A helical tyrosine, able to offer both an aromatic face and a hydrogen bond, marks the site studied here on the PilT protein domain protein from Spirochaetia. The binder is a nanobody.

Target sequence: MKRILIDTNIILDYLMNRDPFFENSKKIIDLCVNNIIECYIAAHTITNLFYILRKYYSYSERKEIILELYKIFTIIPIDDKKINLVLIDKDCKDIEDGLQIECAKEYDLDYIVTRNTSDFFNSKIKAIEHNIFITLIE

Starting nanobody sequence: EVQLVESGGGLVQTGGSLRLSCTASGSLFLFKDMGWYRQVPGTQYELVAGIDNRGSTDYEDSVKGRFTISRDNAKNTLYLQMNSLKPEDTGMYYCAGRRLFRLGLSWGQGTQVTVSS

Predicted structure:
Amino acid sequence: MKRILIDTNIILDYLMNRDPFFENSKKIIDLCVNNIIECYIAAHTITNLFYILRKYYSYSERKEIILELYKIFTIIPIDDKKINLVLIDKDCKDIEDGLQIECAKEYDLDYIVTRNTSDFFNSKIKAIEHNIFITLIE
Amino acid sequence: EVQLVESGGGLVQTGGSLRLSCTASGSLFLFKDMGWYRQVPGTQYELVAGIDNRGSTDYEDSVKGRFTISRDNAKNTLYLQMNSLKPEDTGMYYCAGRRLFRLGLSWGQGTQVTVSS
């Protein structure tokens, strides 16, 4: 069973029906729901979702969405070690992507699943596009 | 688990109107797509009217202009207004939807609509 980190954007594309990425994001989420793969997210994905979804959902509604995520995803905590590693890394261009990479490293995950692997080009843990990953496990 | 409960079915004469309601036991906003399905005995289920979480609607050709789907997330209720009813509209009507982070459709128990000539 593959153990994967789900990039924040996969979840956003699914929740917000963002074409052309929605269908592949839905397929990844369905694999998680059906326990075909073990699915992980970094803890800061939660706060990112909360902020971004504020335009579409009330505070209580966003809490309900997050509680549904807890039923499917294992949350990897963010600690000061991971934050420091990201902050001192001169090649890190995006702290949120860097924290996802450090979470995937800590849990020795098989892949980071994303719609754009270039965001993770320096990752020790292999990044794979959702459309390619779906083909791999079908 | 969110349960869907239909009401508003019954016996009505040709040309009459009915309004079906589907109340969710939890938050309706968690359904990305919702719809009304019907089954005439001995047939498969068919989608009569659908509505997404942004309000976009879709209708079976035979009901366009006669039926109107709507959703009220604040009341956790989906509606189907059925006007100019015909005997061929007779069947069991089901509320169903695709809930976030769930596989497949969540279905109600159904409500009978019978249109007499």
């Amino acid at each position: 069973m593959k153990r994967i980190l789900i990039d924040t954007n996969i979840i956003l594309d699914y929740l917000m029906n963002r074409d052309p990425f929605f269908e592949n994001s839905k397929k990844i989420i369905d694999l998680c729901v059906n326990n075909i793969i073990e699915c992980y997210i970094a803890a800061h994905t939660i706060t990112n979702l909360f902020y971004i979804l504020r335009k579409y959902y009330s505070y209580s509604e966003r809490k309900e969405i997050i509680l549904e995520l807890y039923k499917i995803f294992t949350i990897i905590p963010i600690d000061d070690k991971k934050i420091n590693l990201v902050l001192i890394d001169k090649d890190c261009k995006d702290i949120e992507d860097g924290l996802q990479i450090e979470c995937a490293k800590e849990y020795d995950l098989d892949y980071i699943v994303t719609r754009n692997t270039s965001d993770f080009f320096n990752s020790k843990i292999k990044a794979i596009e959702h459309n390619i990953f779906i083909t791999l496990i079908e | 688990e969110v349960q869907l409960v239909e009401s508003g079915g019954g016996l009505v004469q040709t040309g009459g109107s009915l309004r079906l309601s589907c109340t969710a036991s939890g938050s309706l906003f968690l359904f990305k797509d919702m719809g009304w399905y019907r089954q005439v005995p001995g047939t498969q289920y068919e989608l009569v009217a659908g509505i997404d979480n942004r309000g976009s609607t879709d209708y079976e050709d035979s009901v366009k202009g006669r039926f109107t789907i709507s959703r009220d997330n604040a009341k956790n209720t989906l509606y189907l207004q059925m006007n100019s009813l015909k005997p061929e509209d007779t069947g069991m009507y089901y509320c169903a939807g695709r809930r976030l982070f769930r596989l497949g459709l969540s279905w109600g128990q159904g409500t009978q609509v019978t249109v007499s000539s």

All structures and binding outcomes described here are computed predictions, not measurements. Numbering runs sequentially along each chain and follows no antibody scheme.

At the start, that tyrosine, target Y14, meets binder K32 in the CDR1 loop and L100 and F101 in CDR3, while CDR2 reaches target N17. Each variant is made from the working design, the best so far, and compared with it.

## Variant 1: CDR1 and CDR3

With F29Y, L30F, R99W and R102N, the predicted hold on the target is far looser than the working design's. Beforehand, binder F29 rests against target Y57, E61, E64 and I65, binder L30 grazes I65, and the arginines form salt bridges with target E68. The variant has no reliable pose. Lost charge pairing may contribute, but no replacement is isolated, and none is kept.

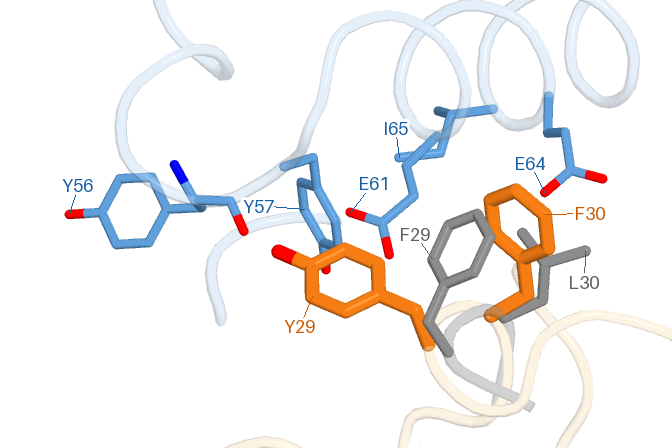
F29Y and L30F are overlaid on the earlier pose, with old side chains gray, new ones orange and target Y56, Y57, E61, E64 and I65 blue. These views use one predicted model apiece and draw its polar contacts as dashes; only those that persist from model to model count as bonds in the text.

## Variant 2: position 27

For predicted binding, S27G is strongly detrimental and is dropped. The CDR1 serine hydrogen-bonds to target E64, whereas the glycine variant cannot be placed with confidence. Losing the hydroxyl, making the loop more flexible, or both could be responsible.

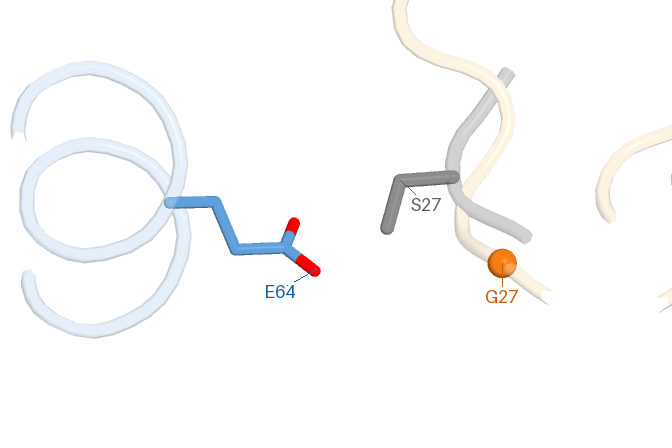
S27G is overlaid on the earlier pose beside target E64.

## Variant 3: position 30

As a result of L30R, computed affinity decreases, so leucine stays. Where leucine only brushes target I65, arginine forms salt bridges with target E64 and E68, and binder N53 and R54 gain hydrogen bonds to the target backbone. However, binder S27 loses its bond to E64. That loss, or the cost of stripping water from charged groups, may outweigh the gains.

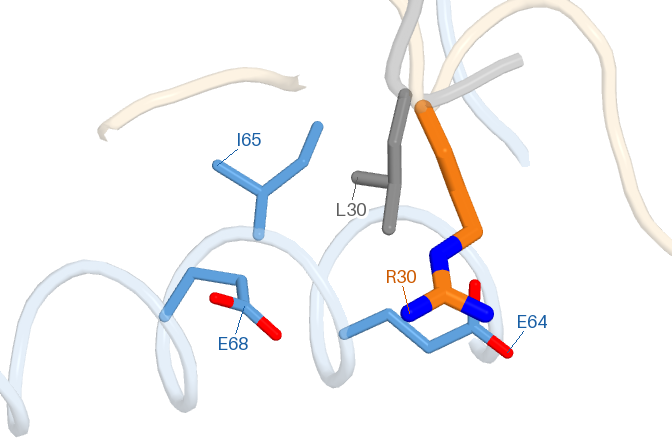
L30R is shown with target E64, I65 and E68.

## Variant 4: position 103

With L103F, affinity is expected to fall sharply. The CDR3 leucine lies against target D30, V33 and N34, and no dependable pose emerges with phenylalanine. A larger, rigid ring may fit this stretch of helix poorly. Leucine is retained.

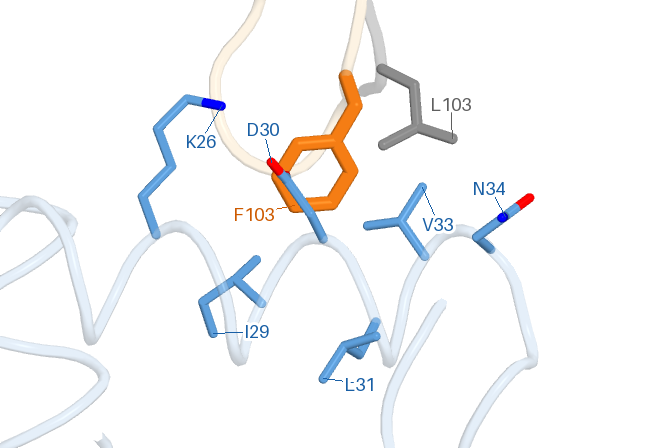
L103F is overlaid on the earlier pose near target D30, V33 and N34.

## Variant 5: position 29

The binder is altered by F29A, and its modelled grip tightens. Alanine still touches target Y57 and E61 but gives up E64 and I65, against which binder L30 now settles. Binder N53 gains a hydrogen bond to the backbone of target L15, while binder K32 loses one to that of target Y14. Removing the ring plausibly lets CDR1 seat more comfortably. F29A enters the working design.

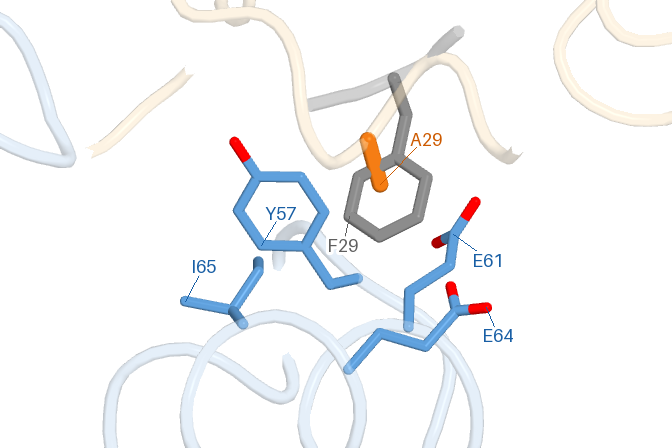
F29A is shown with target Y57, E61, E64 and I65.

## Variant 6: CDR1 and CDR3

Judged against the working design, the variant carrying S27A, L30I, R99F and F101I has a far looser predicted hold. It removes the groups that bond binder S27 to target E64 and binder R99 to target E68. It also reshapes binder L30, beside target E64 and I65, and takes the F101 ring from among target Y14, L15, I29, E68, L69 and I72. The pose is too uncertain to suggest which matters most, and the set is discarded.

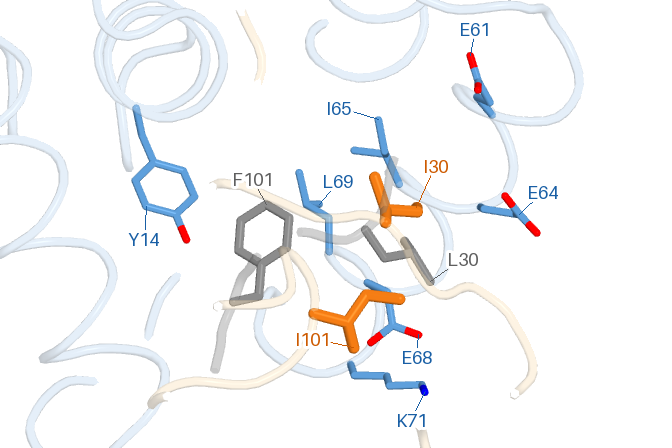
F101I and L30I are overlaid on the earlier pose near target Y14, E64, I65, E68 and L69.

## Variant 7: CDR1 and CDR3

For modelled binding, the combination of L30R, R98E, L100Q and F101M is highly detrimental. Binder R30 pairs with target E68, and binder E98 with target K26, though E98 also approaches the like charge of target D30. Binder Q100 trades leucine's contacts with target L15 and I65 for a hydrogen bond to target Y57. Binder M101 reaches I65 but lacks the ring's packing with target Y14, L15 and I29. The new polar contacts apparently cannot repay the lost nonpolar ones, and nothing is carried forward.

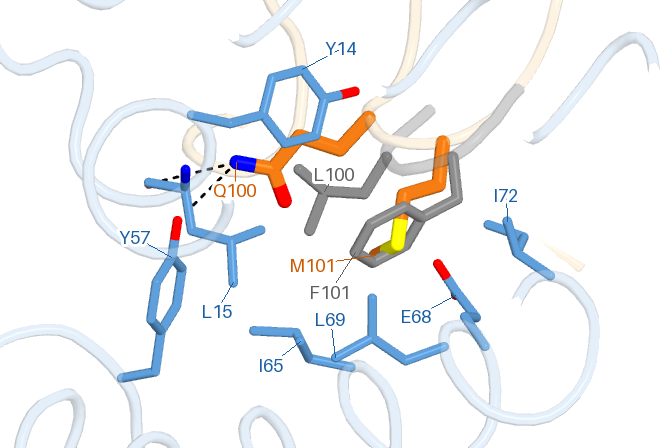
F101M and L100Q are shown with target Y14, L15, Y57, I65, L69 and I72.

## Variant 8: position 102

As a result of R102Q, predicted affinity decreases. The CDR3 arginine forms a salt bridge with target E68 despite lying near the positive target K71, while glutamine finds no lasting partner. Binder K32 regains contact with target Y14, but this does not compensate. The attraction seems to outweigh the repulsion, and arginine stays.

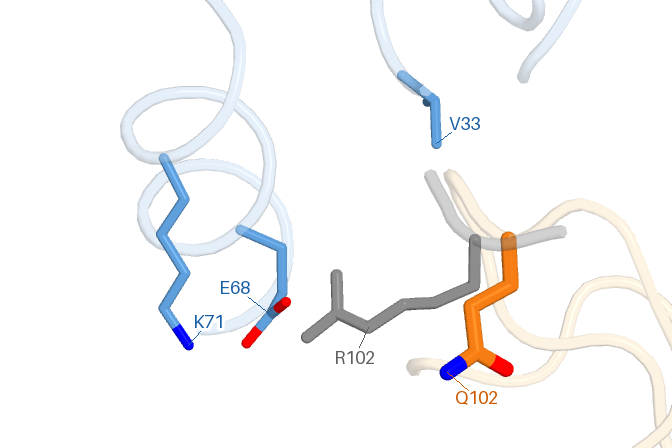
R102Q is shown with target V33, E68 and K71.

## Variant 9: position 32

With K32L, affinity is expected to increase. The CDR1 lysine hydrogen-bonds to target N17 and touches target F22, whereas leucine lies against target Y14 as well as F22. An uncharged, nonpolar side chain probably suits these aromatic residues better. Elsewhere, binder N53 loses its bond to N17, and binder R98 moves against the similarly charged target K26. K32L joins F29A in the working design.

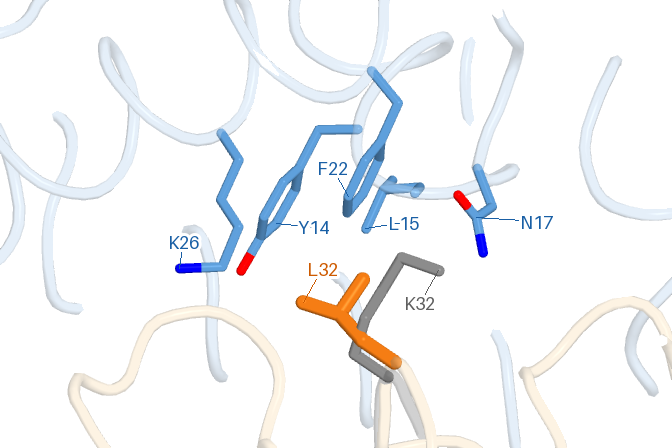
K32L is shown with target Y14, N17, F22 and K26.

## Variant 10: all three loops

The binder receives S27K, N53R, R98K and F101L, and its predicted grip loosens greatly. Binder K27 touches target E61 in place of serine's bond to target E64, and binder L101 falls short of target L15 and I29. Binder R53 keeps the bond to the L15 backbone and adds one to target Y57, while binder K98 remains near target K26. Binder A29 and L32 also lose contacts. A displaced CDR1 and an underfilled hydrophobic patch are plausible causes, and the set is rejected.

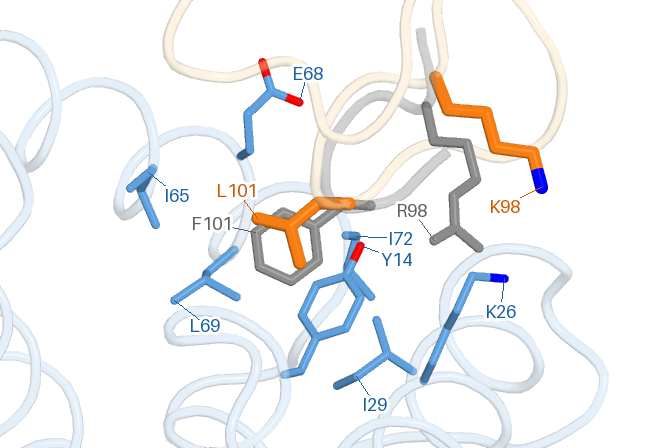
F101L and R98K are shown with target Y14, K26, I29, L69 and I72.

## Variant 11: position 101

Compared with the working design, the F101P variant has a much looser computed hold. Phenylalanine spans the patch formed by target Y14, L15, I29, L69 and I72, and its backbone hydrogen-bonds to Y14. Proline yields no trustworthy pose, probably because it both removes the aromatic ring and constrains the loop. F101 remains.

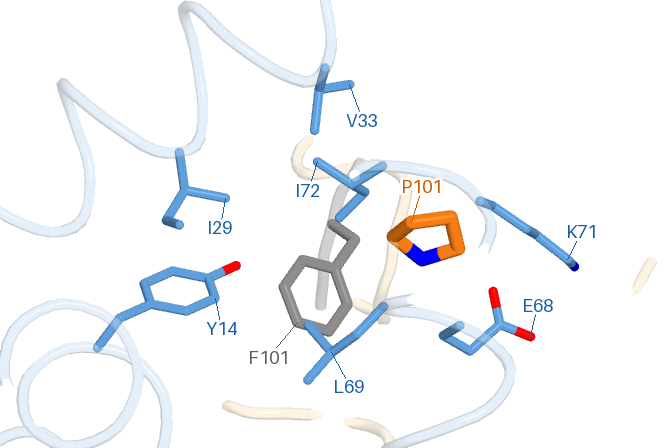
F101P is overlaid on the earlier pose near target Y14, I29, L69 and I72.

## Variant 12: position 54

For predicted binding, R54Q is neutral and is not adopted. Arginine and glutamine both lean on target M16, which suggests that this CDR2 contact does not depend on positive charge.

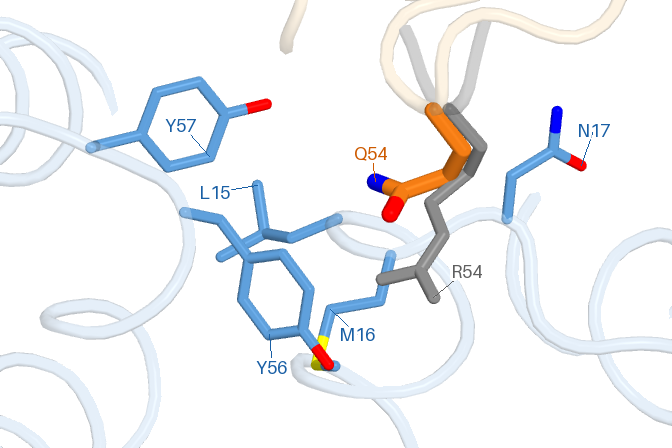
R54Q is shown with target M16, N17, Y56 and Y57.

## Variant 13: CDR1 and CDR2

As a result of L28M, D52N, R54M and S56K, modelled affinity increases. Binder M54 keeps arginine's contact with target M16 and extends to target Y56 and Y57, a natural setting for a flexible, nonpolar side chain. Binder N52 rests against target N17 without aspartate's hydrogen bond, while binder N53 regains its own bond to N17. In the binder, position 28 still has no stable contact, and position 56 goes from none to grazing target D19. M54 is a plausible contributor, but its effect is not isolated. All four replacements are carried forward.

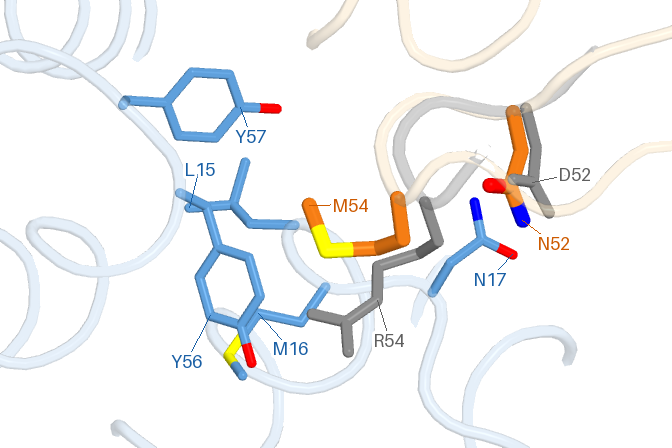
R54M and D52N are shown with target M16, N17, Y56 and Y57.

## Variant 14: position 53

With N53L, affinity is expected to drop steeply. The CDR2 asparagine hydrogen-bonds to target N17, Y57 and the backbone of L15, whereas leucine merely touches Y57. Its side chain can neither donate nor accept a hydrogen bond, which likely explains the decline. Asparagine is kept.

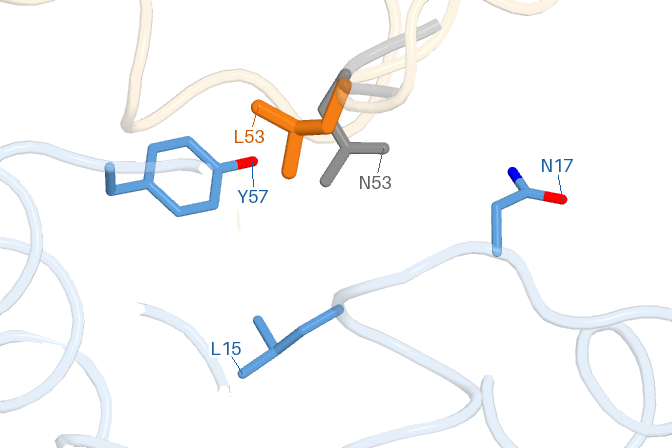
N53L is shown with target L15, N17 and Y57.

## Variant 15: position 33

The binder is altered by D33N, and its predicted grip stays about as it was. Neither side chain at this CDR1 position makes persistent contact with the target, consistent with the charge mattering little. The working design keeps aspartate.

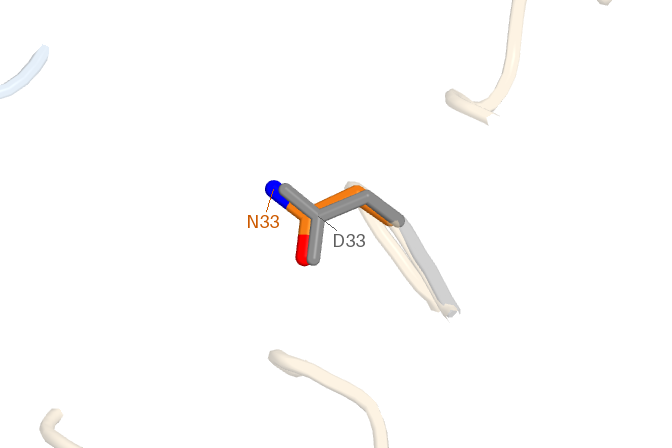
D33N is shown with no target residue close enough to draw.

## Variant 16: position 103

Judged against the working design, the L103I variant's modelled hold is neither appreciably firmer nor looser, so leucine stays. Both isomers contact target D30, V33 and N34. Taken with L103F, this suggests that the surface tolerates different branching more readily than an aromatic ring.

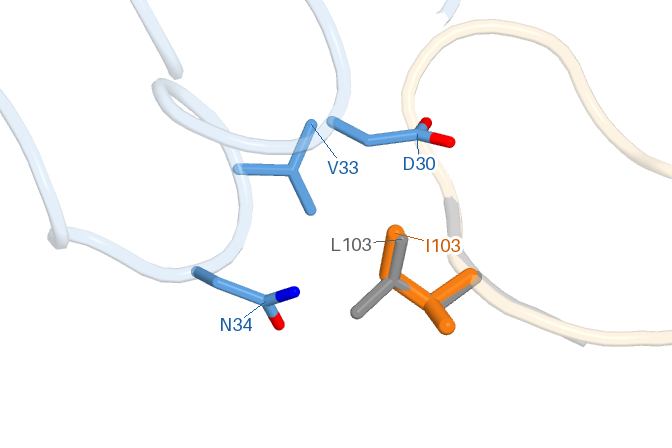
L103I is shown with target D30, V33 and N34.

## Variant 17: CDR1 and CDR3

For predicted binding, L30F, L100P, F101I and L103F together are severely detrimental. Binder F30 leaves target I65 and E68 for E61, and binder P100 retains only target L15. Binder I101 no longer packs against target Y14, L15 or I29, and binder F103 keeps only target D30. Binder S27 also loses its bond to target E64. The damage appears widely spread, and the set is discarded.

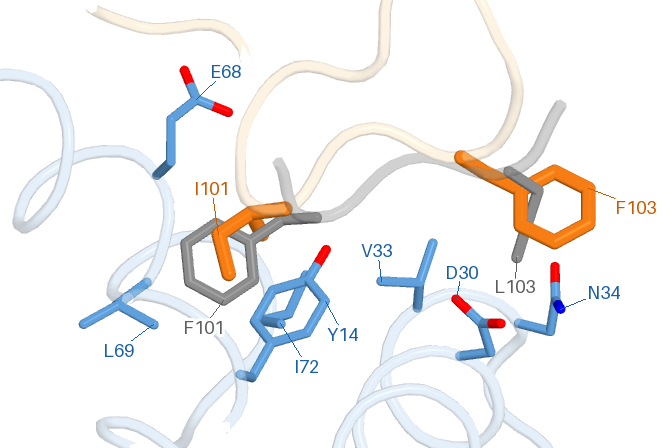
F101I and L103F are shown with target Y14, D30, V33, N34, L69 and I72.

## The final design

The best design overall is variant 13, which differs from the start by L28M, F29A, K32L, D52N, R54M and S56K. It is predicted to bind far better than the starting nanobody, with a confidently modelled interface.

Final nanobody sequence: EVQLVESGGGLVQTGGSLRLSCTASGSMALFLDMGWYRQVPGTQYELVAGINNMGKTDYEDSVKGRFTISRDNAKNTLYLQMNSLKPEDTGMYYCAGRRLFRLGLSWGQGTQVTVSS

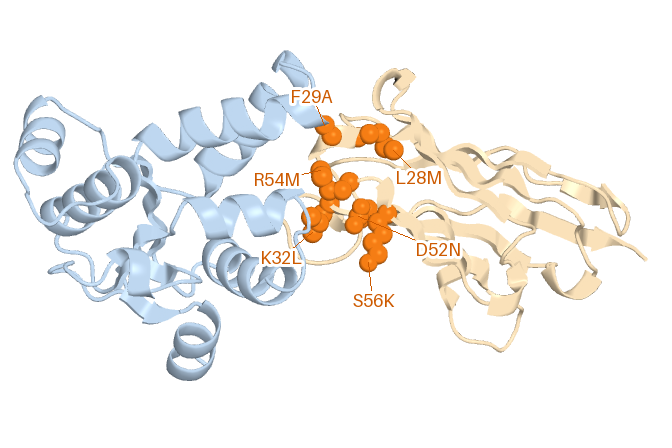
The final complex is shown with the target pale blue, the binder pale orange and the side chains that differ from the start as orange spheres.

## What the target wants from a binder

The predictions favor nonpolar coverage around target Y14. Binder F101 spans the patch from there to target I72, supported by binder L100, and leucine is preferred to lysine at binder position 32, beside target F22. Every variant lacking F101 fares much worse, although only proline is tested alone. Elsewhere in the binder, alanine is favored over phenylalanine at 29, leucine over arginine at 30, and leucine or isoleucine at 103. Methionine at 54 appears to suit target M16, Y56 and Y57, on the evidence of a combined variant.

The predictions also favor specific polar partners: binder S27 for target E64, binder N53 for target N17, Y57 and the L15 backbone, and binder R102 for target E68. They argue against removing these groups, placing phenylalanine at binder position 103 or proline at 101, and adding salt bridges at the expense of existing hydrogen bonds and nonpolar packing.